Side-chain changes in a nanobody designed against a DUF600 family protein

The target is a DUF600 family protein from Enterobacterales: MSLDDKIYAEIGQLLFNAAPDDAKKIIMDAQLSLDGNCCQFKYNYINDSNDKHWFLPEDGLTDHKLRELLVSLRQFFVENIHSEQPPHWSGCIVTVDVEKMKLNVDFKYED

The binder starts as this nanobody, with both chains numbered sequentially: EVQLVESGGGLVQPGGSLRLSCAASGFDDGFFFMSWVRQAPGKGLEWIGRINSKGTTKYNPSLKSLVTISRDNSKNTLYLQMNSLRAEDTATYYCAKLVLQLEDDDDPMAIDYWGQGTTVTVSS

Every verdict on binding comes from a computed rating of a predicted structure, and nothing is measured.

What does glutamine in place of Arg50 do? In the starting design, our first reference, this CDR2 arginine hydrogen-bonds to the target's Glu99 backbone and rests against its Met101.

Result: Predicted affinity is lower, and the mutant cannot be placed reliably. Glutamine may be too short to reach that backbone.

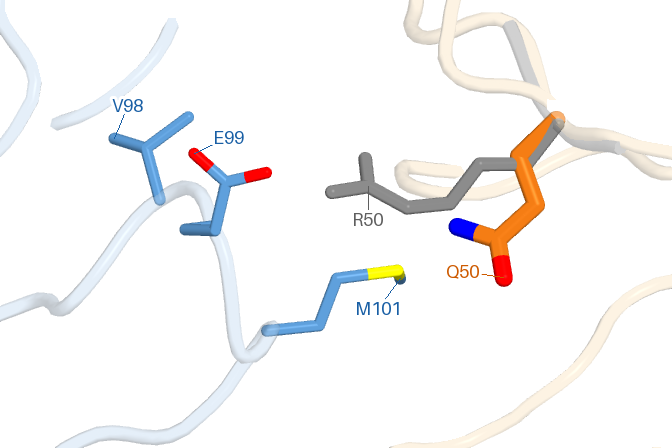
Glutamine (orange) in place of Arg50 (gray), laid onto the reference pose, with target Val98, Glu99 and Met101 (blue). Throughout, dashed lines are the polar contacts of just the one model drawn; only those that persist from model to model count as bonds in the text.

What about methionine in place of Phe33 in CDR1, with tryptophan in place of Asn52 in CDR2? Both original residues touch target Phe16, and Phe33 also meets target Gln13 and Met101.

Result: The pair is predicted to be harmful. With no trustworthy pose, neither change can be singled out.

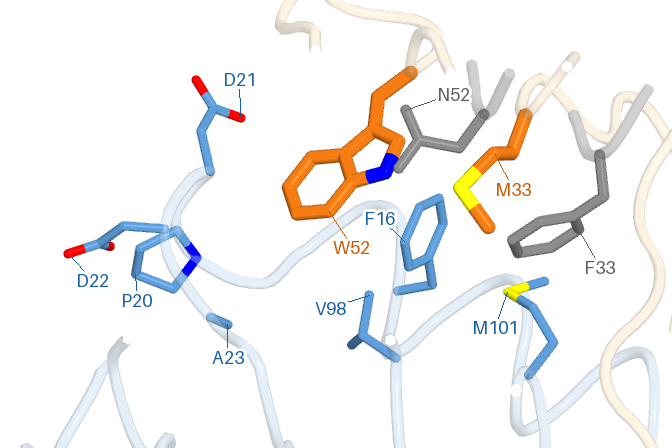
Methionine and tryptophan in place of Phe33 and Asn52, with target residues including Phe16, Asp21 and Met101.

How does phenylalanine in place of Leu100 fare? This CDR3 leucine lies against target Gly12, in a helix, and Met101, in a strand.

Result: Predicted affinity is far higher, and this mutant becomes the reference. The ring keeps both contacts and adds target Gln13, Phe16 and Val96, probably filling the largely hydrophobic space between helix and strand more completely.

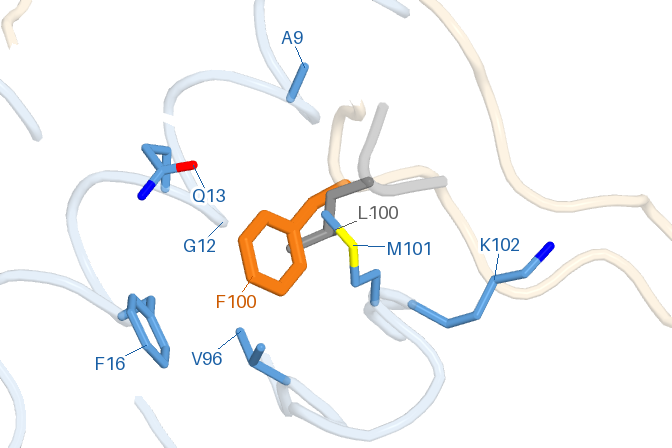
Phenylalanine in place of Leu100, with target residues including Gly12, Gln13, Phe16, Val96 and Met101.

What happens with aspartate in place of Asn52 and asparagine in place of Ala110? Asn52 touches target Phe16, while Ala110 in CDR3 has no steady partner.

Result: The modelled interaction gets stronger, and both changes carry forward. Asp52 still touches Phe16, and Asn110 hydrogen-bonds to the backbone of target Met101. That bond may help, but the two contributions cannot be separated.

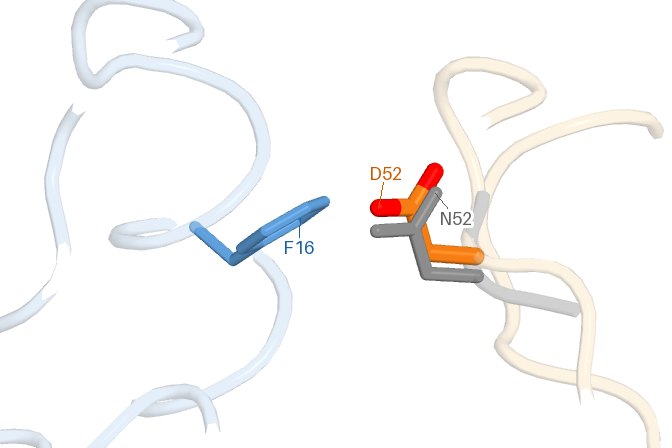
Aspartate in place of Asn52, beside target Phe16.

Does serine in place of Asp105 matter? This CDR3 aspartate hydrogen-bonds through its backbone to target Lys102.

Result: The change is predicted to be harmless, and the reference stays. Serine only grazes Lys102, suggesting that this bond is dispensable.

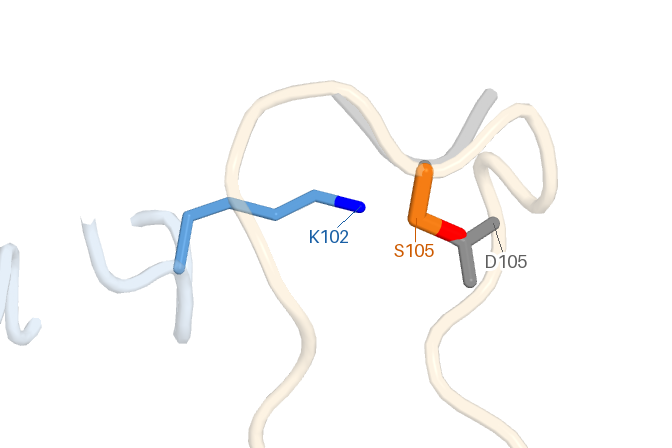
Serine in place of Asp105, with target Lys102.

What does leucine in place of Phe100 do at this point? The ring contacts target Gly12, Gln13, Phe16, Val96 and Met101.

Result: The mutant is predicted to bind far worse. Leucine misses Phe16 and Val96, and binder Ser53 loses its hydrogen bonds to target Gln13 and Asn17. The ring may also steady neighboring contacts.

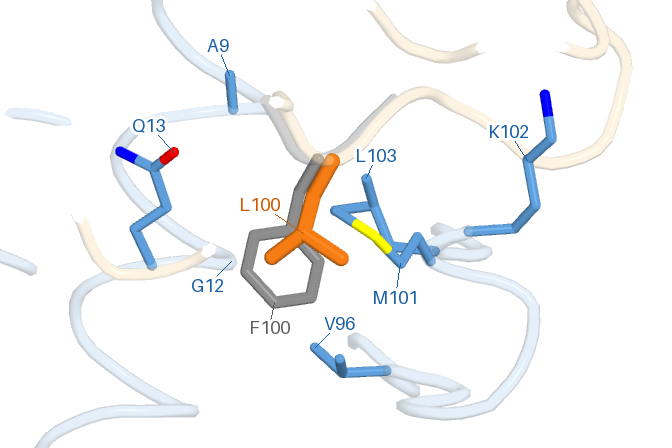
Leucine in place of Phe100, with target residues including Gly12, Gln13 and Met101.

And methionine in place of Phe100, with tryptophan in place of Gln101? Phe100 spans helix and strand, while Gln101 pairs backbone to backbone with target Met101 and Leu103 and hydrogen-bonds to target Lys102.

Result: This combination is far inferior by the score and yields no dependable pose. Lost packing or disturbed strand pairing could be responsible.

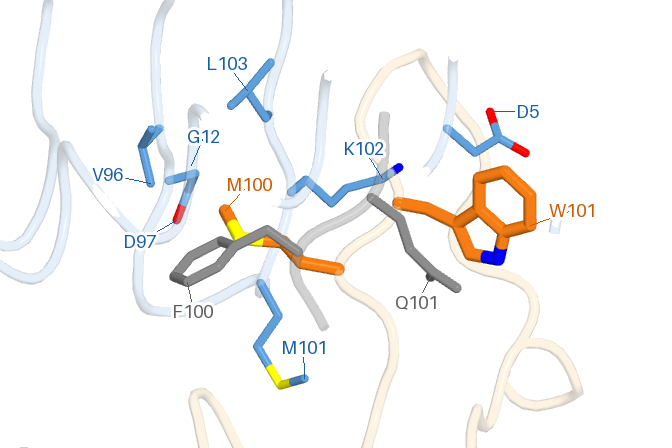
Methionine and tryptophan in place of Phe100 and Gln101, with target residues including Gly12, Met101, Lys102 and Leu103.

What follows from arginine in place of Val99 and tryptophan in place of Asn110? In CDR3, Val99 touches target Ala9, and Asn110 bonds to the target's Met101 backbone.

Result: The modelled interaction gets weaker. Arginine still touches Ala9, but tryptophan loses the backbone bond, and binder Asp105 and Asp107 lose theirs to target Lys102. Either bulky newcomer could be unsettling the loop.

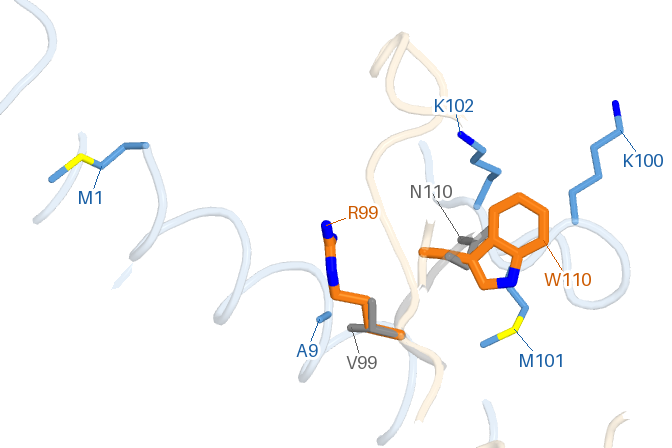
Arginine and tryptophan in place of Val99 and Asn110, with target residues including Ala9, Met101 and Lys102.

How does methionine in place of Phe100 do alone? The ring's partners are again target Gly12, Gln13, Phe16, Val96 and Met101.

Result: Predicted affinity is lower. Methionine gives up Gln13 and Phe16, and binder Ser53 no longer bonds to Gln13. Leucine also misses Phe16, so contact between the aromatic rings likely matters.

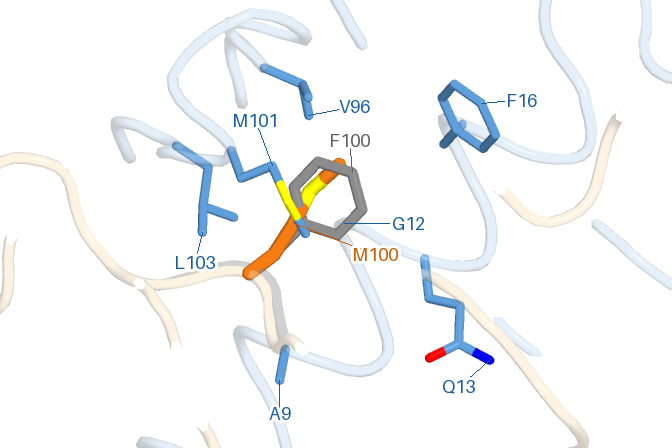
Methionine in place of Phe100, with target residues including Gly12, Phe16, Val96 and Met101.

What about tyrosine in place of Phe32? This CDR1 phenylalanine only brushes target Gln13.

Result: The mutant is predicted to bind better and becomes the reference. Tyrosine settles against Gln13 and hydrogen-bonds to target Glu10, while binder Lys54 gains packing against target Asp21. The added hydroxyl seems to suit this polar side of the helix.

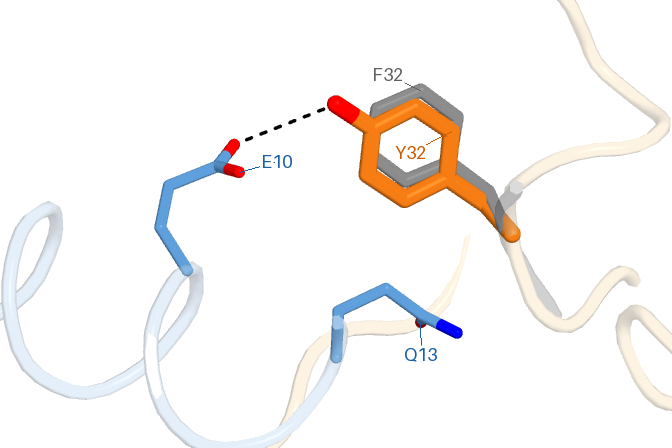
Tyrosine in place of Phe32, with target Glu10 and Gln13.

What happens with serine in place of Asp105 and tyrosine in place of Met109? The Asp105 backbone bonds to target Lys102, while Met109, also in CDR3, makes no lasting target contact.

Result: Predicted affinity is about the same, and neither change is kept. Serine scarcely reaches Lys102 and tyrosine finds no steady partner, so both positions appear peripheral.

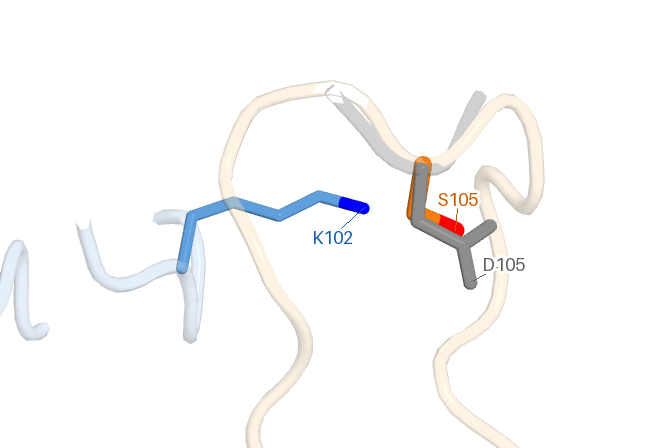
Serine in place of Asp105, with target Lys102.

How does isoleucine in place of Asp52 fare? The aspartate sits against target Phe16.

Result: The modelled interaction gets much weaker. Isoleucine lies against target Glu99 instead. Binder Tyr32 loses its helix contacts, Arg50 loses a bond to the target's Val98 backbone, and binder Asp105 approaches the like-charged target Asp5. A branched hydrophobic residue here may disturb how the whole binder sits.

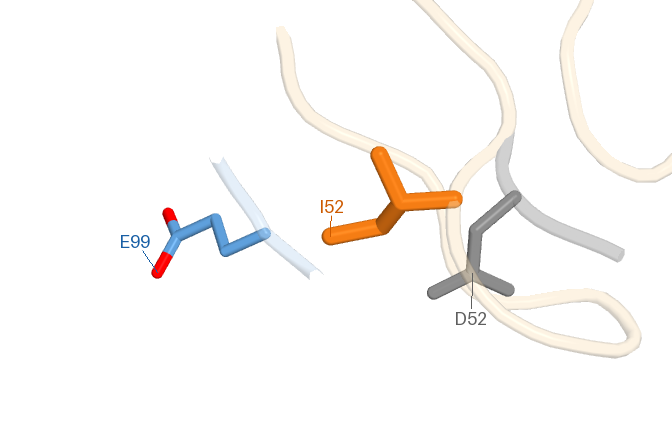
Isoleucine in place of Asp52, with target Glu99 and the reference laid onto the new pose.

What does leucine in place of Phe100 do with Tyr32 present? The ring still reaches target Gly12, Gln13, Phe16, Val96 and Met101.

Result: The mutant is inferior by the score. It adopts a different pose, with leucine just skimming target Leu56, which suggests that the ring helps anchor the binder.

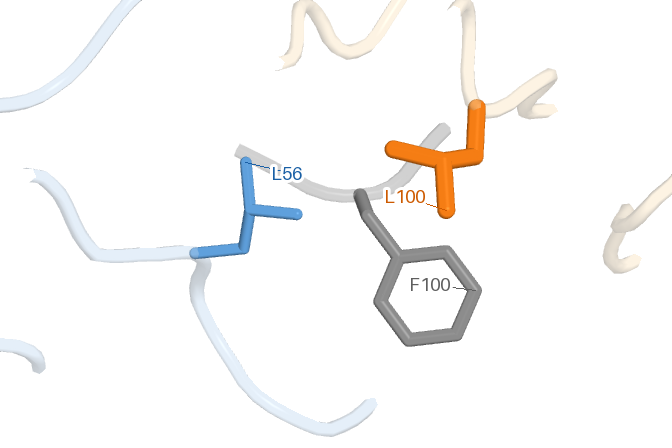
Leucine in place of Phe100, with target Leu56 and the reference laid onto the new pose.

And valine in place of Asp52, the CDR2 residue resting on target Phe16?

Result: Predicted affinity is far lower. Valine only grazes target Val98 and Glu99. Binder Phe31 and Asn110 gain contacts, but Tyr32 and Arg50 lose the same ones as with isoleucine. This position seems to prefer a small polar side chain.

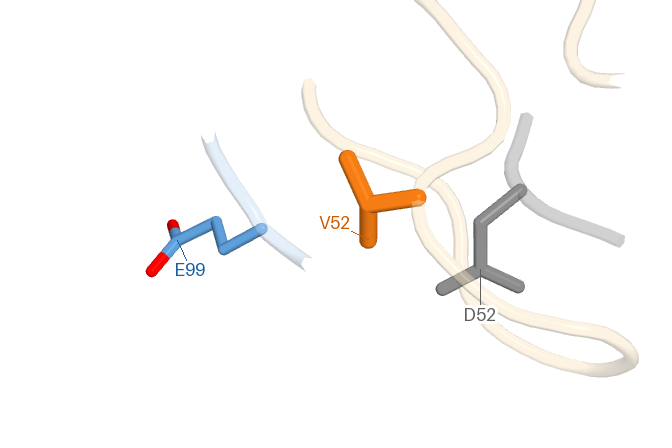
Valine in place of Asp52, with target Glu99 and the reference laid onto the new pose.

What about asparagine in place of Arg50? The arginine now hydrogen-bonds to the backbone of target Val98 and Glu99.

Result: The change is predicted to be very harmful. The pose shifts, asparagine makes only faint contact with target Met101, and binder Tyr32 and Ser53 lose helix contacts. Like glutamine, asparagine probably lacks the reach and charge to hold those backbone carbonyls.

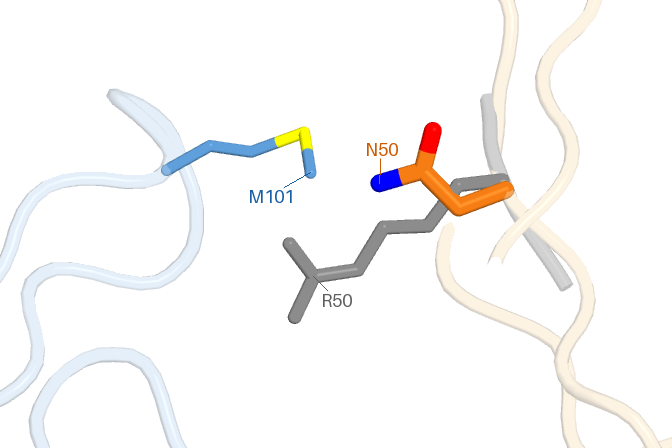
Asparagine in place of Arg50, with target Met101 and the reference laid onto the new pose.

Does alanine in place of Leu102 matter? This CDR3 leucine nestles against target Tyr8 and Leu103.

Result: The mutant is predicted to bind worse. Alanine keeps Tyr8 but loses Leu103, and binder Phe31 and Tyr32 lose hydrogen bonds to the helix. A methyl group is probably too small for this hydrophobic patch.

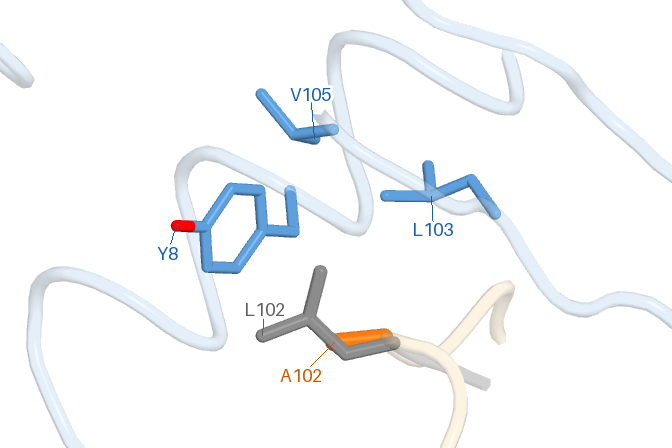
Alanine in place of Leu102, with target Tyr8, Leu103 and Val105.

What does glutamate in place of Asp107 do? This CDR3 aspartate bonds through its backbone to target Lys102.

Result: The modelled interaction gets weaker. That bond disappears, as does the one from binder Tyr32 to target Glu10. The contacts do not explain why a slightly longer acid has this effect.

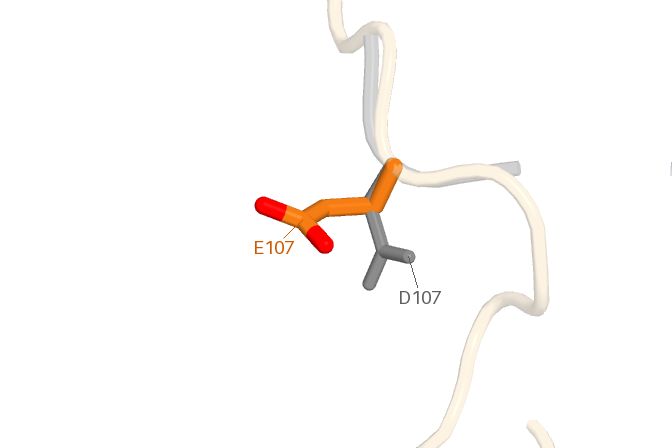
Glutamate in place of Asp107, with no target residue near enough to draw.

How does alanine in place of Tyr32 fare? The tyrosine bonds to target Glu10 and leans on target Gln13.

Result: Predicted affinity is lower. Alanine loses the Glu10 bond and hardly meets Gln13, and binder Phe31 loses its backbone bond to Gln13. Together with the phenylalanine comparison, this suggests that the position benefits from a hydroxyl held out on a ring.

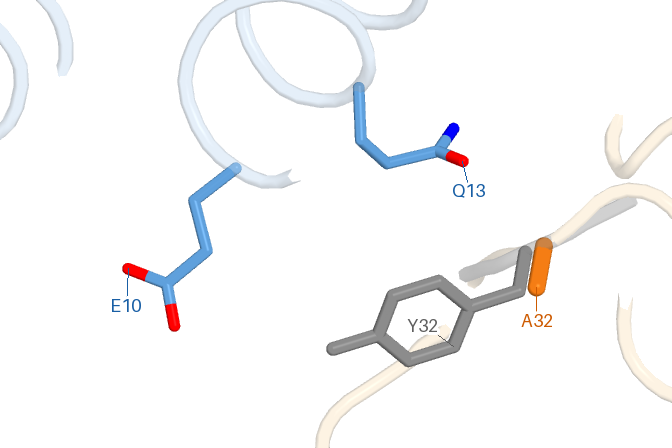
Alanine in place of Tyr32, with target Glu10 and Gln13.

The best design overall carries tyrosine in place of Phe32, aspartate in place of Asn52, phenylalanine in place of Leu100 and asparagine in place of Ala110. It is predicted to bind far better than the start, with a confidently modelled interface.

Its sequence is: EVQLVESGGGLVQPGGSLRLSCAASGFDDGFYFMSWVRQAPGKGLEWIGRIDSKGTTKYNPSLKSLVTISRDNSKNTLYLQMNSLRAEDTATYYCAKLVFQLEDDDDPMNIDYWGQGTTVTVSS

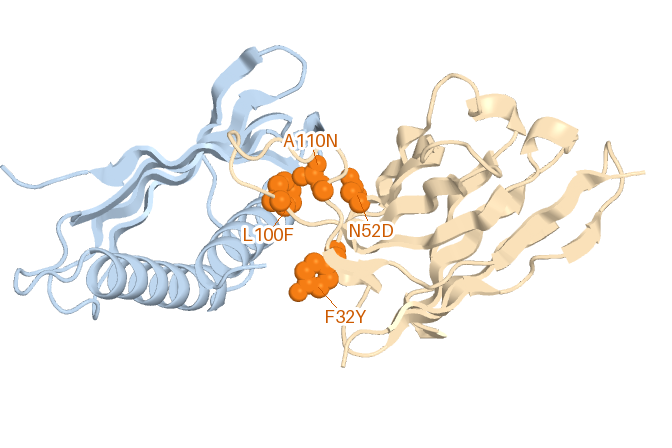
The final complex, with the target pale blue, the binder pale orange and side chains that differ from the start as orange spheres.

Against this target, the predictions favor a binder that bridges helix and strand. Phenylalanine at binder position 100 does this better than leucine or methionine. Around it, they favor tyrosine at 32 for target Glu10 and Gln13, arginine at 50 for the target backbone at Val98 and Glu99, and leucine at 102 for target Tyr8 and Leu103. Position 52 appears to suit a small polar residue beside target Phe16. The best model also pairs binder Gln101 and Glu103 with the target strand through their backbones and bonds Asn110 to it, though no mutant tests these alone.

Binder positions 105 and 109 tolerate the changes tried. The predictions argue against branched hydrophobic residues at 52, shorter amides at 50, alanine at 32 or 102, and glutamate at 107.